# Antibody substitutions against a bacterial ABM domain-containing protein

Target sequence: MFARFYKFYITSEYFDDLLKFFDEKAKPLIESVDGHLGIHSVRTSETECIMVSFYTNKDAAEAASEKAAVIFVEMGKWMSAPPEVMGEGEVLRSLNLGH

Starting Fv, numbered sequentially along each chain: VH: EVQLQESGPSLVKPSQTLSLTCSVTGDSISFFDWSWIRKFPGNKLEYMGYIRSSGSTYYHPSLKSRISITRDTSKNQYYLQLNSVTTEDTATYYCARGIYTYWGQGTSVTVSS VL: DIVLTQSPATLSVTPGDSVSLSCRASQSIIFFLHWYQQKSHESPRLLIKYGRFKSSGIPSRFSGSGSGTDFTLSINSVETEDFGMYFCQQSYSQSYTFGGGTKLEIK

Computed backbone of the complex, before any changes:
């Protein structure tokens, strides 16, 4: 399993618009990617969000790049700056407690 | 439409501080990242740094000891200070919104005795 | 810093020719690569975002391709207004960098 971490820069006024875009447009694109295992998106401050994407392997992450770029272009109208990659790599442990 | 305009001195002496202003119209400076970029003689571009919508800053490591980017949201302006300039700081200086969309016209600065 | 190497440094062409400009990154930048045009005495103008998405108002003769380390800007049927400098720039890391540029000039 492979993960990639992004940091997004968004003003508080645009968070609801971004979430609506995610639910209506980004989610279907993500679901269409073979080997995409899901995402978690976390609001870390009034102006920042960290998102982690999970893939079956590194090749699946690379194959997803085109659809990820489409999403990032569309998100640009709600972002104060381009997203950046915080890191990526092999998932060493995955523990799901099932709550 | 968003417009950006640089202003400041065209000539600065070595060892002095270069101070530039970017005046922004058509958008609130509080909602985006705002950058300073320079173009050297010979057509090389250098990204100097930015001030985020939050007010925090990022500076290119090569400039970190000499650069300061600040803003005044009430005037819708942001500023560049570059300390201890040398002739190697001679360039055209641009302000820009983010890294993609809107650039000022540029202002030429010469560092010379 | 992530180094972007543009080639060729100068490209001399006749209007109507089709050309390709190369930008190579020193490490994978996935799709975080943008292309700019700068004509004499003008500010840079964004052409392409994220390797392949044309900015608003950019003519259809411009296109971008590539991902990872190798990126290409293509101009089909160069027009006289296209002569000038072309720069790539990466936003993969906070330490944004530009390529050295390609000069597109009349033959």
């Amino acid at each position: 399993m492979f993960a990639r971490f992004y940091k997004f820069y968004i003003t508080s006024e645009y968070f609801d618009d971004l979430l609506k875009f995610f639910d209506e447009k980004a989610k279907p694109l993500i679901e269409s990617v073979d080997g995409h295992l899901g995402i978690h998106s976390v609001r870390t401050s009034e102006t920042e969000c960290i998102m982690v994407s999970f893939y079956t392997n590194k090749d699946a992450a690379e194959a997803a790049s085109e659809k990820a770029a489409v999403i990032f272009v569309e998100m640009g109208k709600w972002m104060s700056a381009p997203p950046e990659v915080m890191g990526e790599g092999e998932v060493l442990r995955s523990l799901n407690l099932g709550h | 439409e968003v417009q950006l305009q640089e202003s400041g001195p065209s000539l600065v002496k070595p060892s002095q501080t270069l101070s530039l202003t970017c005046s922004v119209t058509g958008d609130s400076i509080s909602f985006f990242d705002w950058s300073w970029i320079r173009k050297f003689p010979g057509n090389k571009l250098e990204y100097m740094g930015y001030i985020r919508s939050s007010g925090s800053t990022y500076y290119h490591p090569s400039l970190k000891s000499r650069i300061s980017i600040t803003r005044d949201t009430s005037k819708n302006q942001y500023y560049l200070q570059l300390n201890s300039v040398t002739t190697e700081d001679t360039a055209t200086y641009y302000c820009a919104r983010g890294i993609y969309t809107y650039w000022g016209q540029g202002t030429s600065v010469t560092v010379s005795s | 810093d992530i180094v972007l190497t543009q080639s060729p440094a100068t490209l001399s062409v006749t209007p109507g020719d089709s050309v390709s400009l190369s930008c190579r990154a020193s490490q994978s930048i996935i799709f975080f690569l943008h292309w700019y045009q700068q004509k004499s005495h003008e500010s840079p103008r964004l052409l392409i975002k994220y390797g392949r998405f044309k900015s608003s108002g950019i003519p259809s003769r411009f296109s971008g391709s590539g991902s990872g380390t190798d990126f290409t800007l293509s101009i089909n049927s160069v027009e006289t207004e296209d002569f000038g400098m072309y720069f790539c720039q990466q936003s993969y890391s906070q330490s944004y960098t530009f390529g050295g540029g390609t000069k597109l000039e009349i033959k």

All structures and binding effects here come from computation, not experiment.

## VH p.Phe32Glu + VL p.Ile30Pro + VL p.Ser91Gly

Problem: VH Phe32 rests on target Ser80, VL Ile30 meets target Arg4, and VL Ser91 grazes target Pro82 and Pro83. What do glutamate, proline and glycine do here?

Solution: Computed binding goes down, so the starting design remains the reference. VL Tyr92 gains a hydrogen bond to target Glu88, but VH Asp33 and VL Phe32 lose packing against target Ser80 and Pro83 respectively, which may cost more.

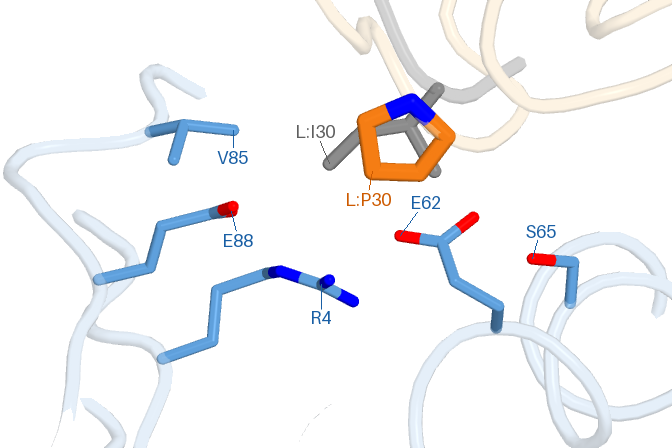
VL p.Ile30Pro, old side chain gray and new orange, with target Arg4 and Val85 in blue. Here and below, any dashes link polar atoms that lie close in one sampled model; the description keeps to bonds found in a majority of the models.

## VH p.Phe32Tyr + VL p.Tyr92Ile + VL p.Gln94Leu

Problem: VH Phe32 contacts target Ser80, while VL Tyr92 lies against target Val85 and VL Gln94 brushes target Tyr9 and Glu84. How do an added hydroxyl and two aliphatic side chains fare?

Solution: The modelled interaction gets stronger, and this design becomes the reference. VH Tyr32 keeps its contact, VL Ile92 adds a backbone hydrogen bond with target Val85, and VL Leu94 packs against target Glu84. VH Ile99 also gains target Met79, Ser80 and Ala81. Aliphatic residues may seat CDR-L3 better along the target strand.

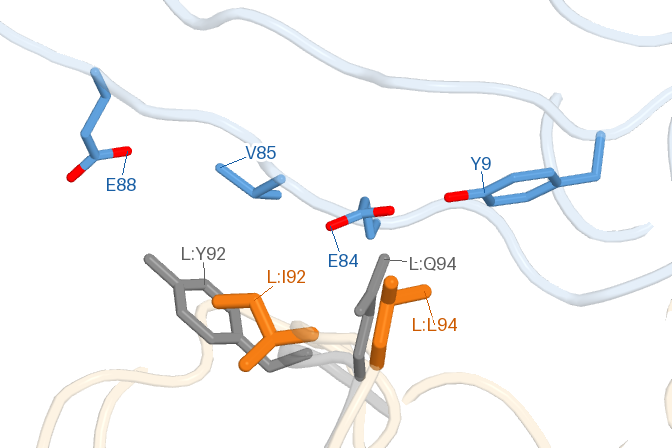
VL p.Tyr92Ile + VL p.Gln94Leu with target Tyr9, Glu84 and Val85.

## VH p.Phe31Ser + VH p.Asp33Phe + VH p.Gly98Met

Problem: VH Phe31 contacts target Thr11. Along the target's Ser80–Pro82 loop, VH Asp33 packs and makes a backbone hydrogen bond, while VH Gly98 hardly reaches. What follows from serine, phenylalanine and methionine?

Solution: Computed binding goes up, and all three carry forward. VH Phe33 keeps the backbone bond and adds packing against target Tyr9; the other two touch only lightly. An aromatic ring plausibly suits this patch better than a carboxylate, though its contribution is not isolated.

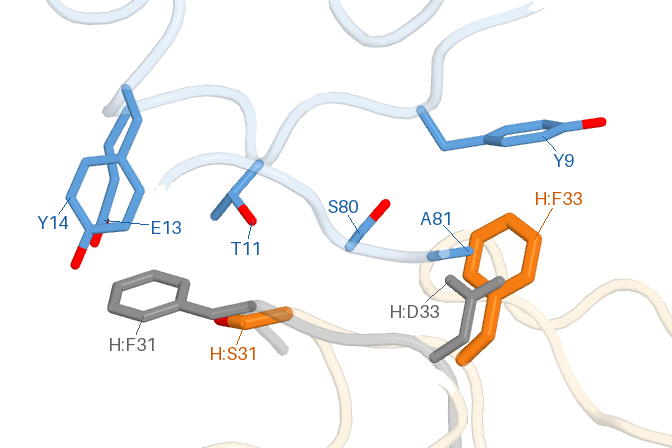
VH p.Asp33Phe + VH p.Phe31Ser with target Tyr9, Thr11 and Ser80.

## VL p.Phe31Asn + VL p.Arg52Lys + VL p.Phe53Tyr + VL p.Tyr96Gln

Problem: VL Phe31 and Phe53 cover the target's helical Ser65–Val73 stretch, VL Arg52 forms a salt bridge with target Glu66, and VL Tyr96 grazes target Pro82. How does a more polar set compare?

Solution: This design becomes the reference, with a stronger modelled interaction. VL Asn31 and Tyr53 hydrogen-bond to the target backbone at Ser65 and Glu66 respectively, and VL Lys52 preserves the salt bridge. The new bonds may outweigh the packing given up.

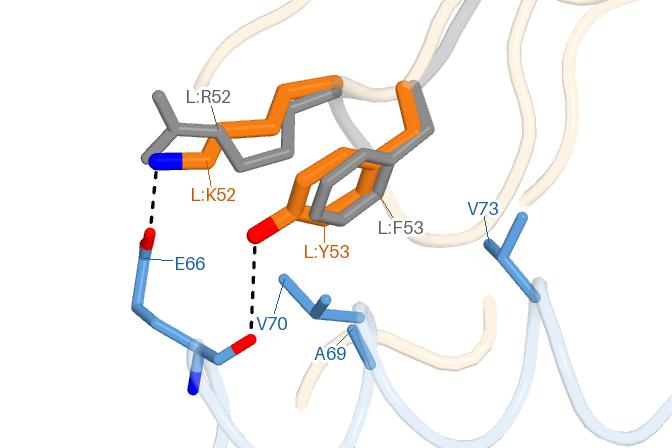
VL p.Phe53Tyr + VL p.Arg52Lys with target Glu66, Ala69 and Val70.

## VL p.Tyr50Val + VL p.Lys52Asn + VL p.Ser91Tyr

Problem: VL Tyr50 covers target Ala69, Phe72 and Val73, VL Lys52 pairs with target Glu66, and VL Ser91 skims target Pro82–Glu84. What if the first two shrink and the third grows?

Solution: Computed binding goes down sharply, with no reliable pose. Losing both a ring and a charge beside the helix is a possible cause.

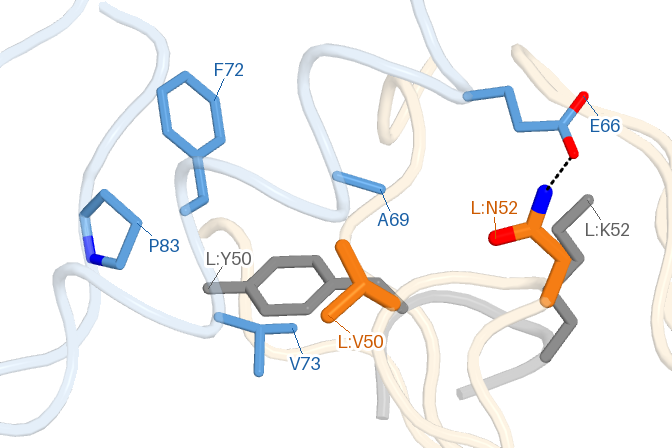
VL p.Tyr50Val + VL p.Lys52Asn with target Glu66, Phe72 and Val73.

## VH p.Ile99Phe + VL p.Asn31Asp + VL p.Tyr53Phe

Problem: VH Ile99 nestles against target Gly76 and Met79–Pro82, while VL Asn31 and Tyr53 bond to the helix backbone. What do two phenylalanines and an aspartate bring?

Solution: The modelled interaction weakens. VH Phe99 retains only target Pro82, and neighbouring VH Tyr100 loses its hold on the helix. Both VL hydrogen bonds disappear, probably because neither new side chain can donate one.

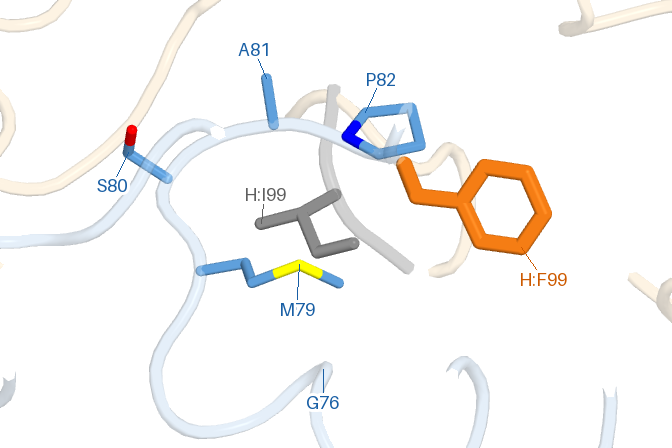
VH p.Ile99Phe with target Gly76 and Met79–Pro82.

## VH p.Ile99Val + VL p.Tyr53Leu + VL p.Ile92Gly + VL p.Leu94Val

Problem: VH Ile99 contacts the target loop, VL Tyr53 the helix, VL Ile92 target Val85, and VL Leu94 target Tyr9, Ala81 and Glu84. What happens when all four get smaller?

Solution: Computed binding drops steeply, and the pose shifts. VH Val99 has no stable contact, VL Leu53 lacks the hydrogen bond, VL Gly92 keeps only its backbone bond, and VL Val94 reaches only target Glu84. The smaller residues likely underfill the interface.

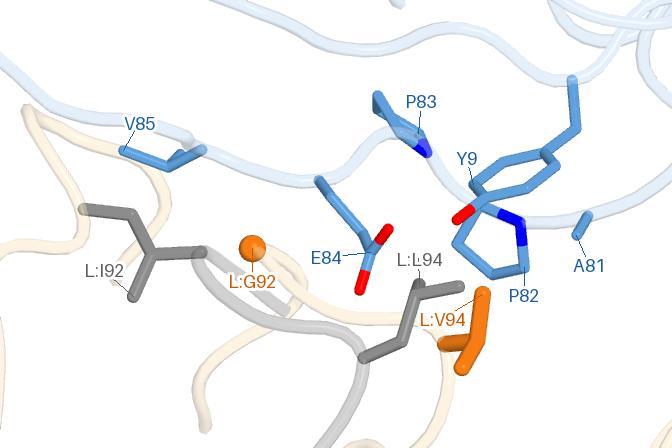
VL p.Leu94Val + VL p.Ile92Gly with target Tyr9, Glu84 and Val85.

## VH p.Ser31Phe + VH p.Tyr100Asp + VL p.Ile92Tyr + VL p.Leu94Gln

Problem: VH Tyr100 bonds to target Val73's backbone and rests on target Gly76. VH Ser31, VL Ile92 and VL Leu94 engage target Thr11, Val85 and Glu84 respectively. What does aspartate do alongside three reversions?

Solution: The result is a weaker modelled interaction. VH Phe31 and VL Tyr92 still reach their partners, but VH Asp100 and VL Gln94 merely brush the target, which probably explains the decline.

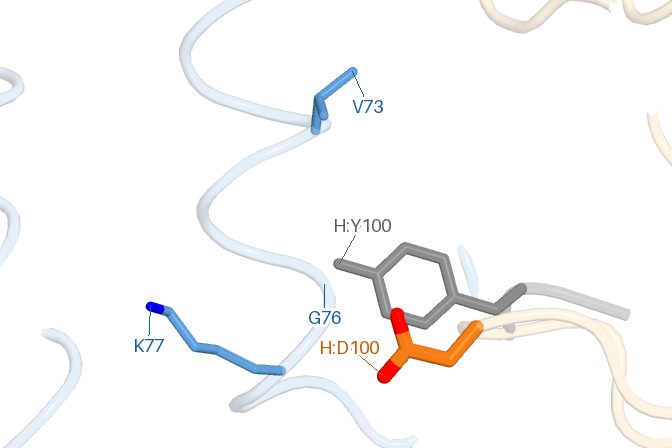
VH p.Tyr100Asp with target Val73, Gly76 and Lys77.

## VH p.Ile99Ser + VL p.Lys49Asp + VL p.Tyr50Pro + VL p.Ser91Asn

Problem: VH Ile99 lies on the target loop and VL Tyr50 on the helix. VL Lys49, in the framework, grazes target Val73, and VL Ser91 skims target Pro82–Glu84. How do three polar replacements and a proline fare?

Solution: Computed binding falls far below the reference, and the pose is uncertain. Removing two broadly packed side chains may be responsible.

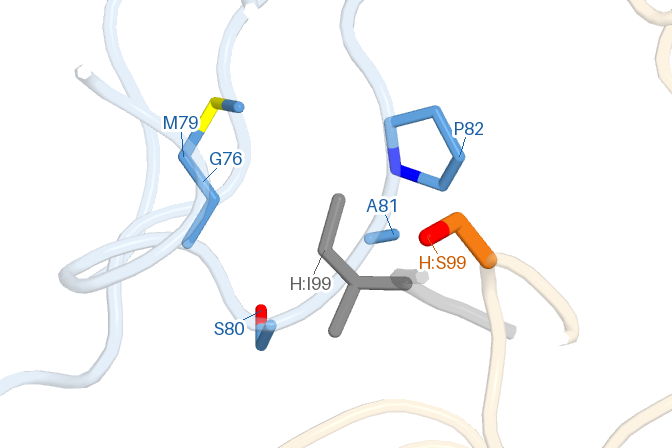
VH p.Ile99Ser, overlaid on the reference pose, with target Gly76 and Met79–Pro82.

## VH p.Tyr32Arg + VH p.Phe33Tyr + VL p.Tyr53Arg + VL p.Leu94Ile

Problem: VH Tyr32 and Phe33 share target Ser80, VL Tyr53 covers target Ala69 and Val70, and VL Leu94 meets target Tyr9, Ala81 and Glu84. What comes of two arginines and two conservative substitutions?

Solution: The modelled interaction gets much weaker. No dependable pose shows why, although arginine may be a poor substitute for aromatic packing.

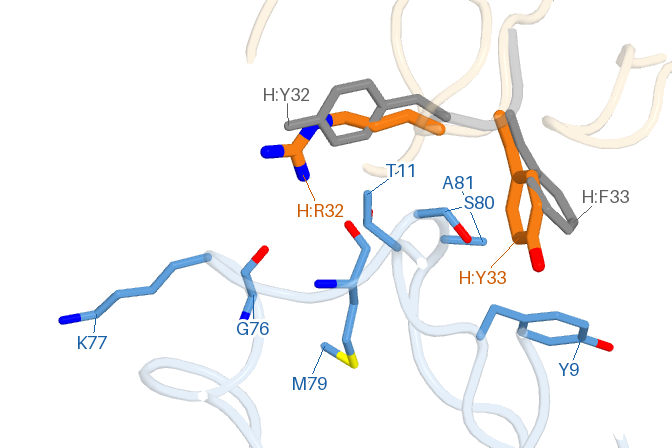
VH p.Phe33Tyr + VH p.Tyr32Arg, overlaid on the reference pose, with target Tyr9 and Ser80.

## VH p.Tyr32Asp + VL p.Asn31Asp + VL p.Lys52Leu + VL p.Tyr53Met

Problem: VH Tyr32 touches target Ser80, and the three VL residues make polar bonds to target Ser65 and Glu66. How does a more negative binder behave?

Solution: Computed binding goes down heavily, leaving no trustworthy pose. The substitutions remove bonding groups, and the added negative charge may repel target Glu66.

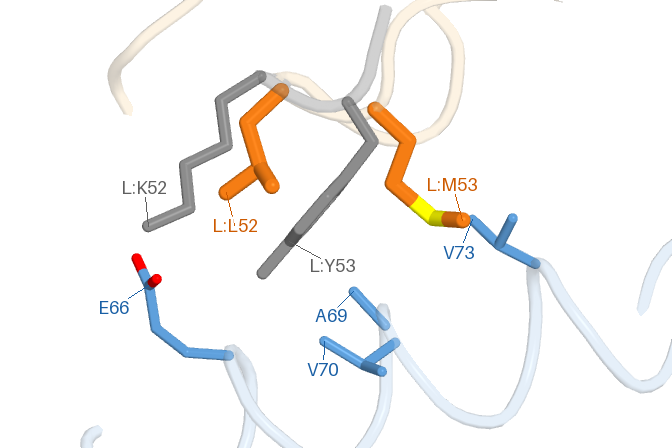
VL p.Tyr53Met + VL p.Lys52Leu, overlaid on the reference pose, with target Glu66, Ala69 and Val70.

## VH p.Met98Leu + VL p.Tyr50Leu + VL p.Leu94Val

Problem: VH Met98 rests on target Pro82, VL Tyr50 on target Ala69, Phe72 and Val73, and VL Leu94 on target Tyr9, Ala81 and Glu84. What do more compact hydrophobic residues change?

Solution: They weaken the modelled interaction. VH Leu98 keeps its contact, but VL Leu50 retains only target Ala69 and VL Val94 scarcely touches. Reach seems to matter as well as hydrophobicity.

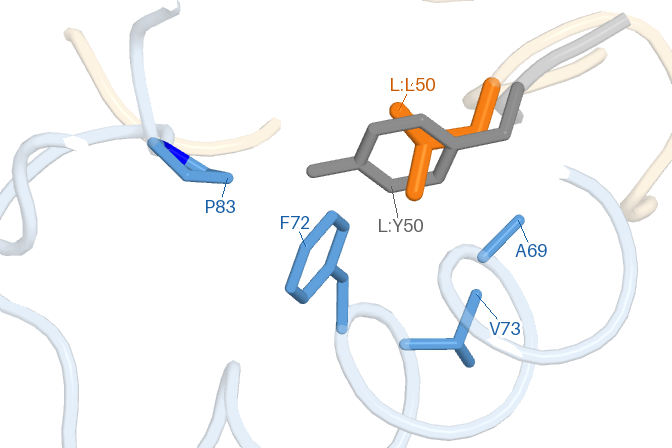
VL p.Tyr50Leu with target Ala69, Phe72 and Val73.

## VH p.Phe33Pro + VL p.Phe32Tyr + VL p.Tyr50Trp

Problem: VH Phe33 shares a backbone bond with target Ser80, VL Phe32 sits among target Tyr6, Phe72, Pro83 and Val85, and VL Tyr50 covers the helix. What about proline and two larger aromatics?

Solution: Computed binding is much lower, and no clear pose emerges. Proline, lacking an amide hydrogen, could break the backbone bond, and the larger side chains could crowd their sites.

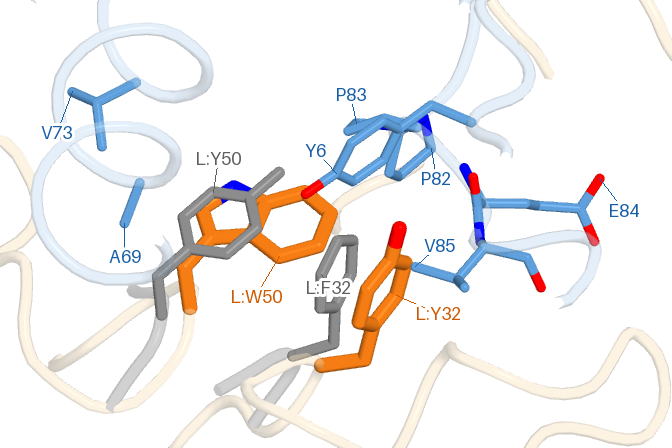
VL p.Tyr50Trp + VL p.Phe32Tyr, overlaid on the reference pose, with target Tyr6, Val73 and Pro83.

## VH p.Tyr100Gly + VL p.Phe32Trp + VL p.Tyr53Phe

Problem: VH Tyr100 and VL Tyr53 bond to the target backbone at Val73 and Glu66, while VL Phe32 lies beside target Tyr6 and Phe72. What if both tyrosines go and tryptophan arrives?

Solution: A far weaker modelled interaction results, without a convincing pose. The missing hydroxyls and the bulky indole may each contribute.

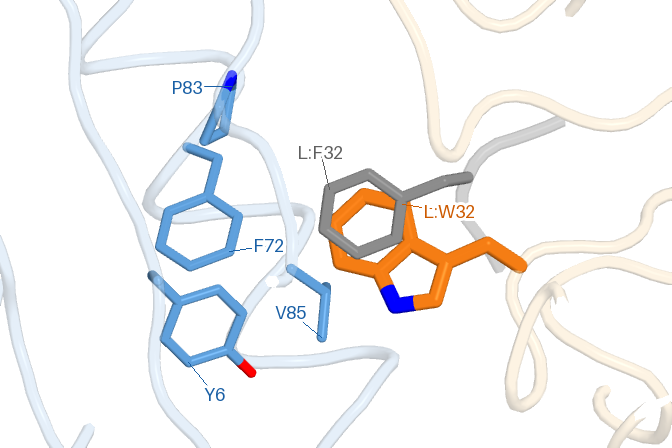
VL p.Phe32Trp with target Tyr6, Phe72, Pro83 and Val85.

## VL p.Ile30Asp + VL p.Ile92Met + VL p.Ser93Arg

Problem: VL Ile30 touches target Arg4 and Val85, VL Ile92 also holds target Val85, and VL Ser93 grazes target Glu84. What do two charges and a methionine do?

Solution: Computed binding goes down sharply. Yet VL Asp30 gains a salt bridge with target Arg4 and a hydrogen bond to target Ser65, VL Met92 preserves its contacts, and VL Arg93 touches lightly. The contacts do not explain this result.

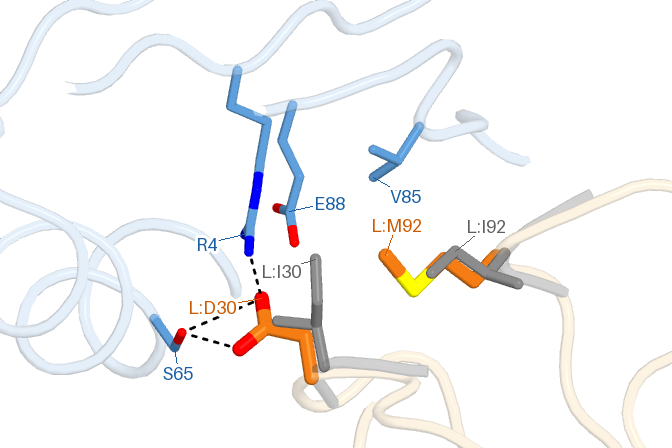
VL p.Ile30Asp + VL p.Ile92Met with target Arg4, Ser65 and Val85.

## VH p.Arg52Tyr + VH p.Ser53Tyr + VL p.Ser91Val

Problem: VH Arg52 only brushes target Tyr9 and Glu48, VH Ser53 target Ser80, and VL Ser91 target Pro82–Glu84. What happens with more hydrophobic surface here?

Solution: The modelled interaction becomes far weaker, in a different pose. VH Tyr52 takes target Met79–Pro82, VH Tyr53 takes target Val73 and Gly76, and VL Val91 finds no steady partner. The tyrosines apparently displace CDR-H3 from its site.

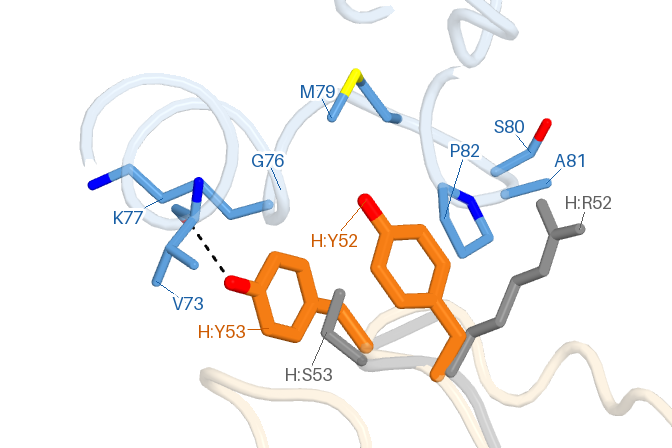
VH p.Arg52Tyr + VH p.Ser53Tyr, with the reference overlaid on the new pose, near target Val73, Gly76 and Met79–Pro82.

## What does this target want?

The best design is the reference completed by VL p.Phe31Asn + VL p.Arg52Lys + VL p.Phe53Tyr + VL p.Tyr96Gln, which also carries both earlier accepted sets. Its computed binding is far above that of the start.

Final sequence: VH: EVQLQESGPSLVKPSQTLSLTCSVTGDSISSYFWSWIRKFPGNKLEYMGYIRSSGSTYYHPSLKSRISITRDTSKNQYYLQLNSVTTEDTATYYCARMIYTYWGQGTSVTVSS VL: DIVLTQSPATLSVTPGDSVSLSCRASQSIINFLHWYQQKSHESPRLLIKYGKYKSSGIPSRFSGSGSGTDFTLSINSVETEDFGMYFCQQSISLSQTFGGGTKLEIK

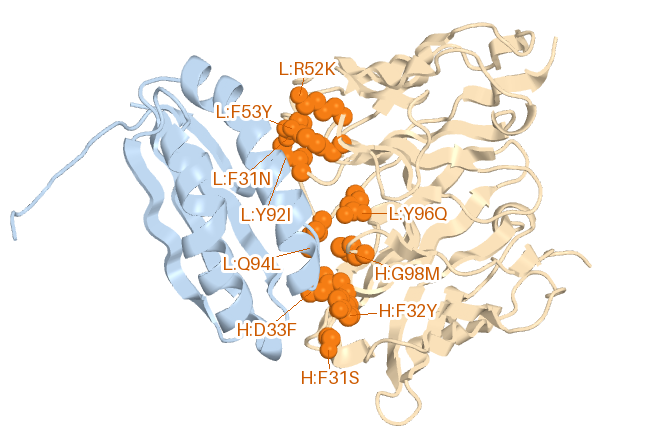
The final complex, target pale blue and binder pale orange, with substituted side chains as orange spheres.

Along the target's Met79–Pro82 loop, the predictions favor aromatic VH Tyr32 and Phe33 with hydrophobic VH Met98 and Ile99. At target Glu84 and Val85, they favor sizeable aliphatic VL Leu94 and Ile92, which combine packing with backbone hydrogen bonds, alongside VL Ile30 and the plain ring of VL Phe32.

Along the helical stretch, they favor aromatic VL Tyr50, a positive VL residue 52 facing target Glu66, and hydrogen-bond donors at VL Asn31, VL Tyr53 and VH Tyr100.

They disfavor shrinking or charging the packing residues, enlarging VL Phe32, replacing VL Ser91 and placing tyrosines at VH 52 and 53. Because substitutions always come in groups, each single-position preference remains an inference.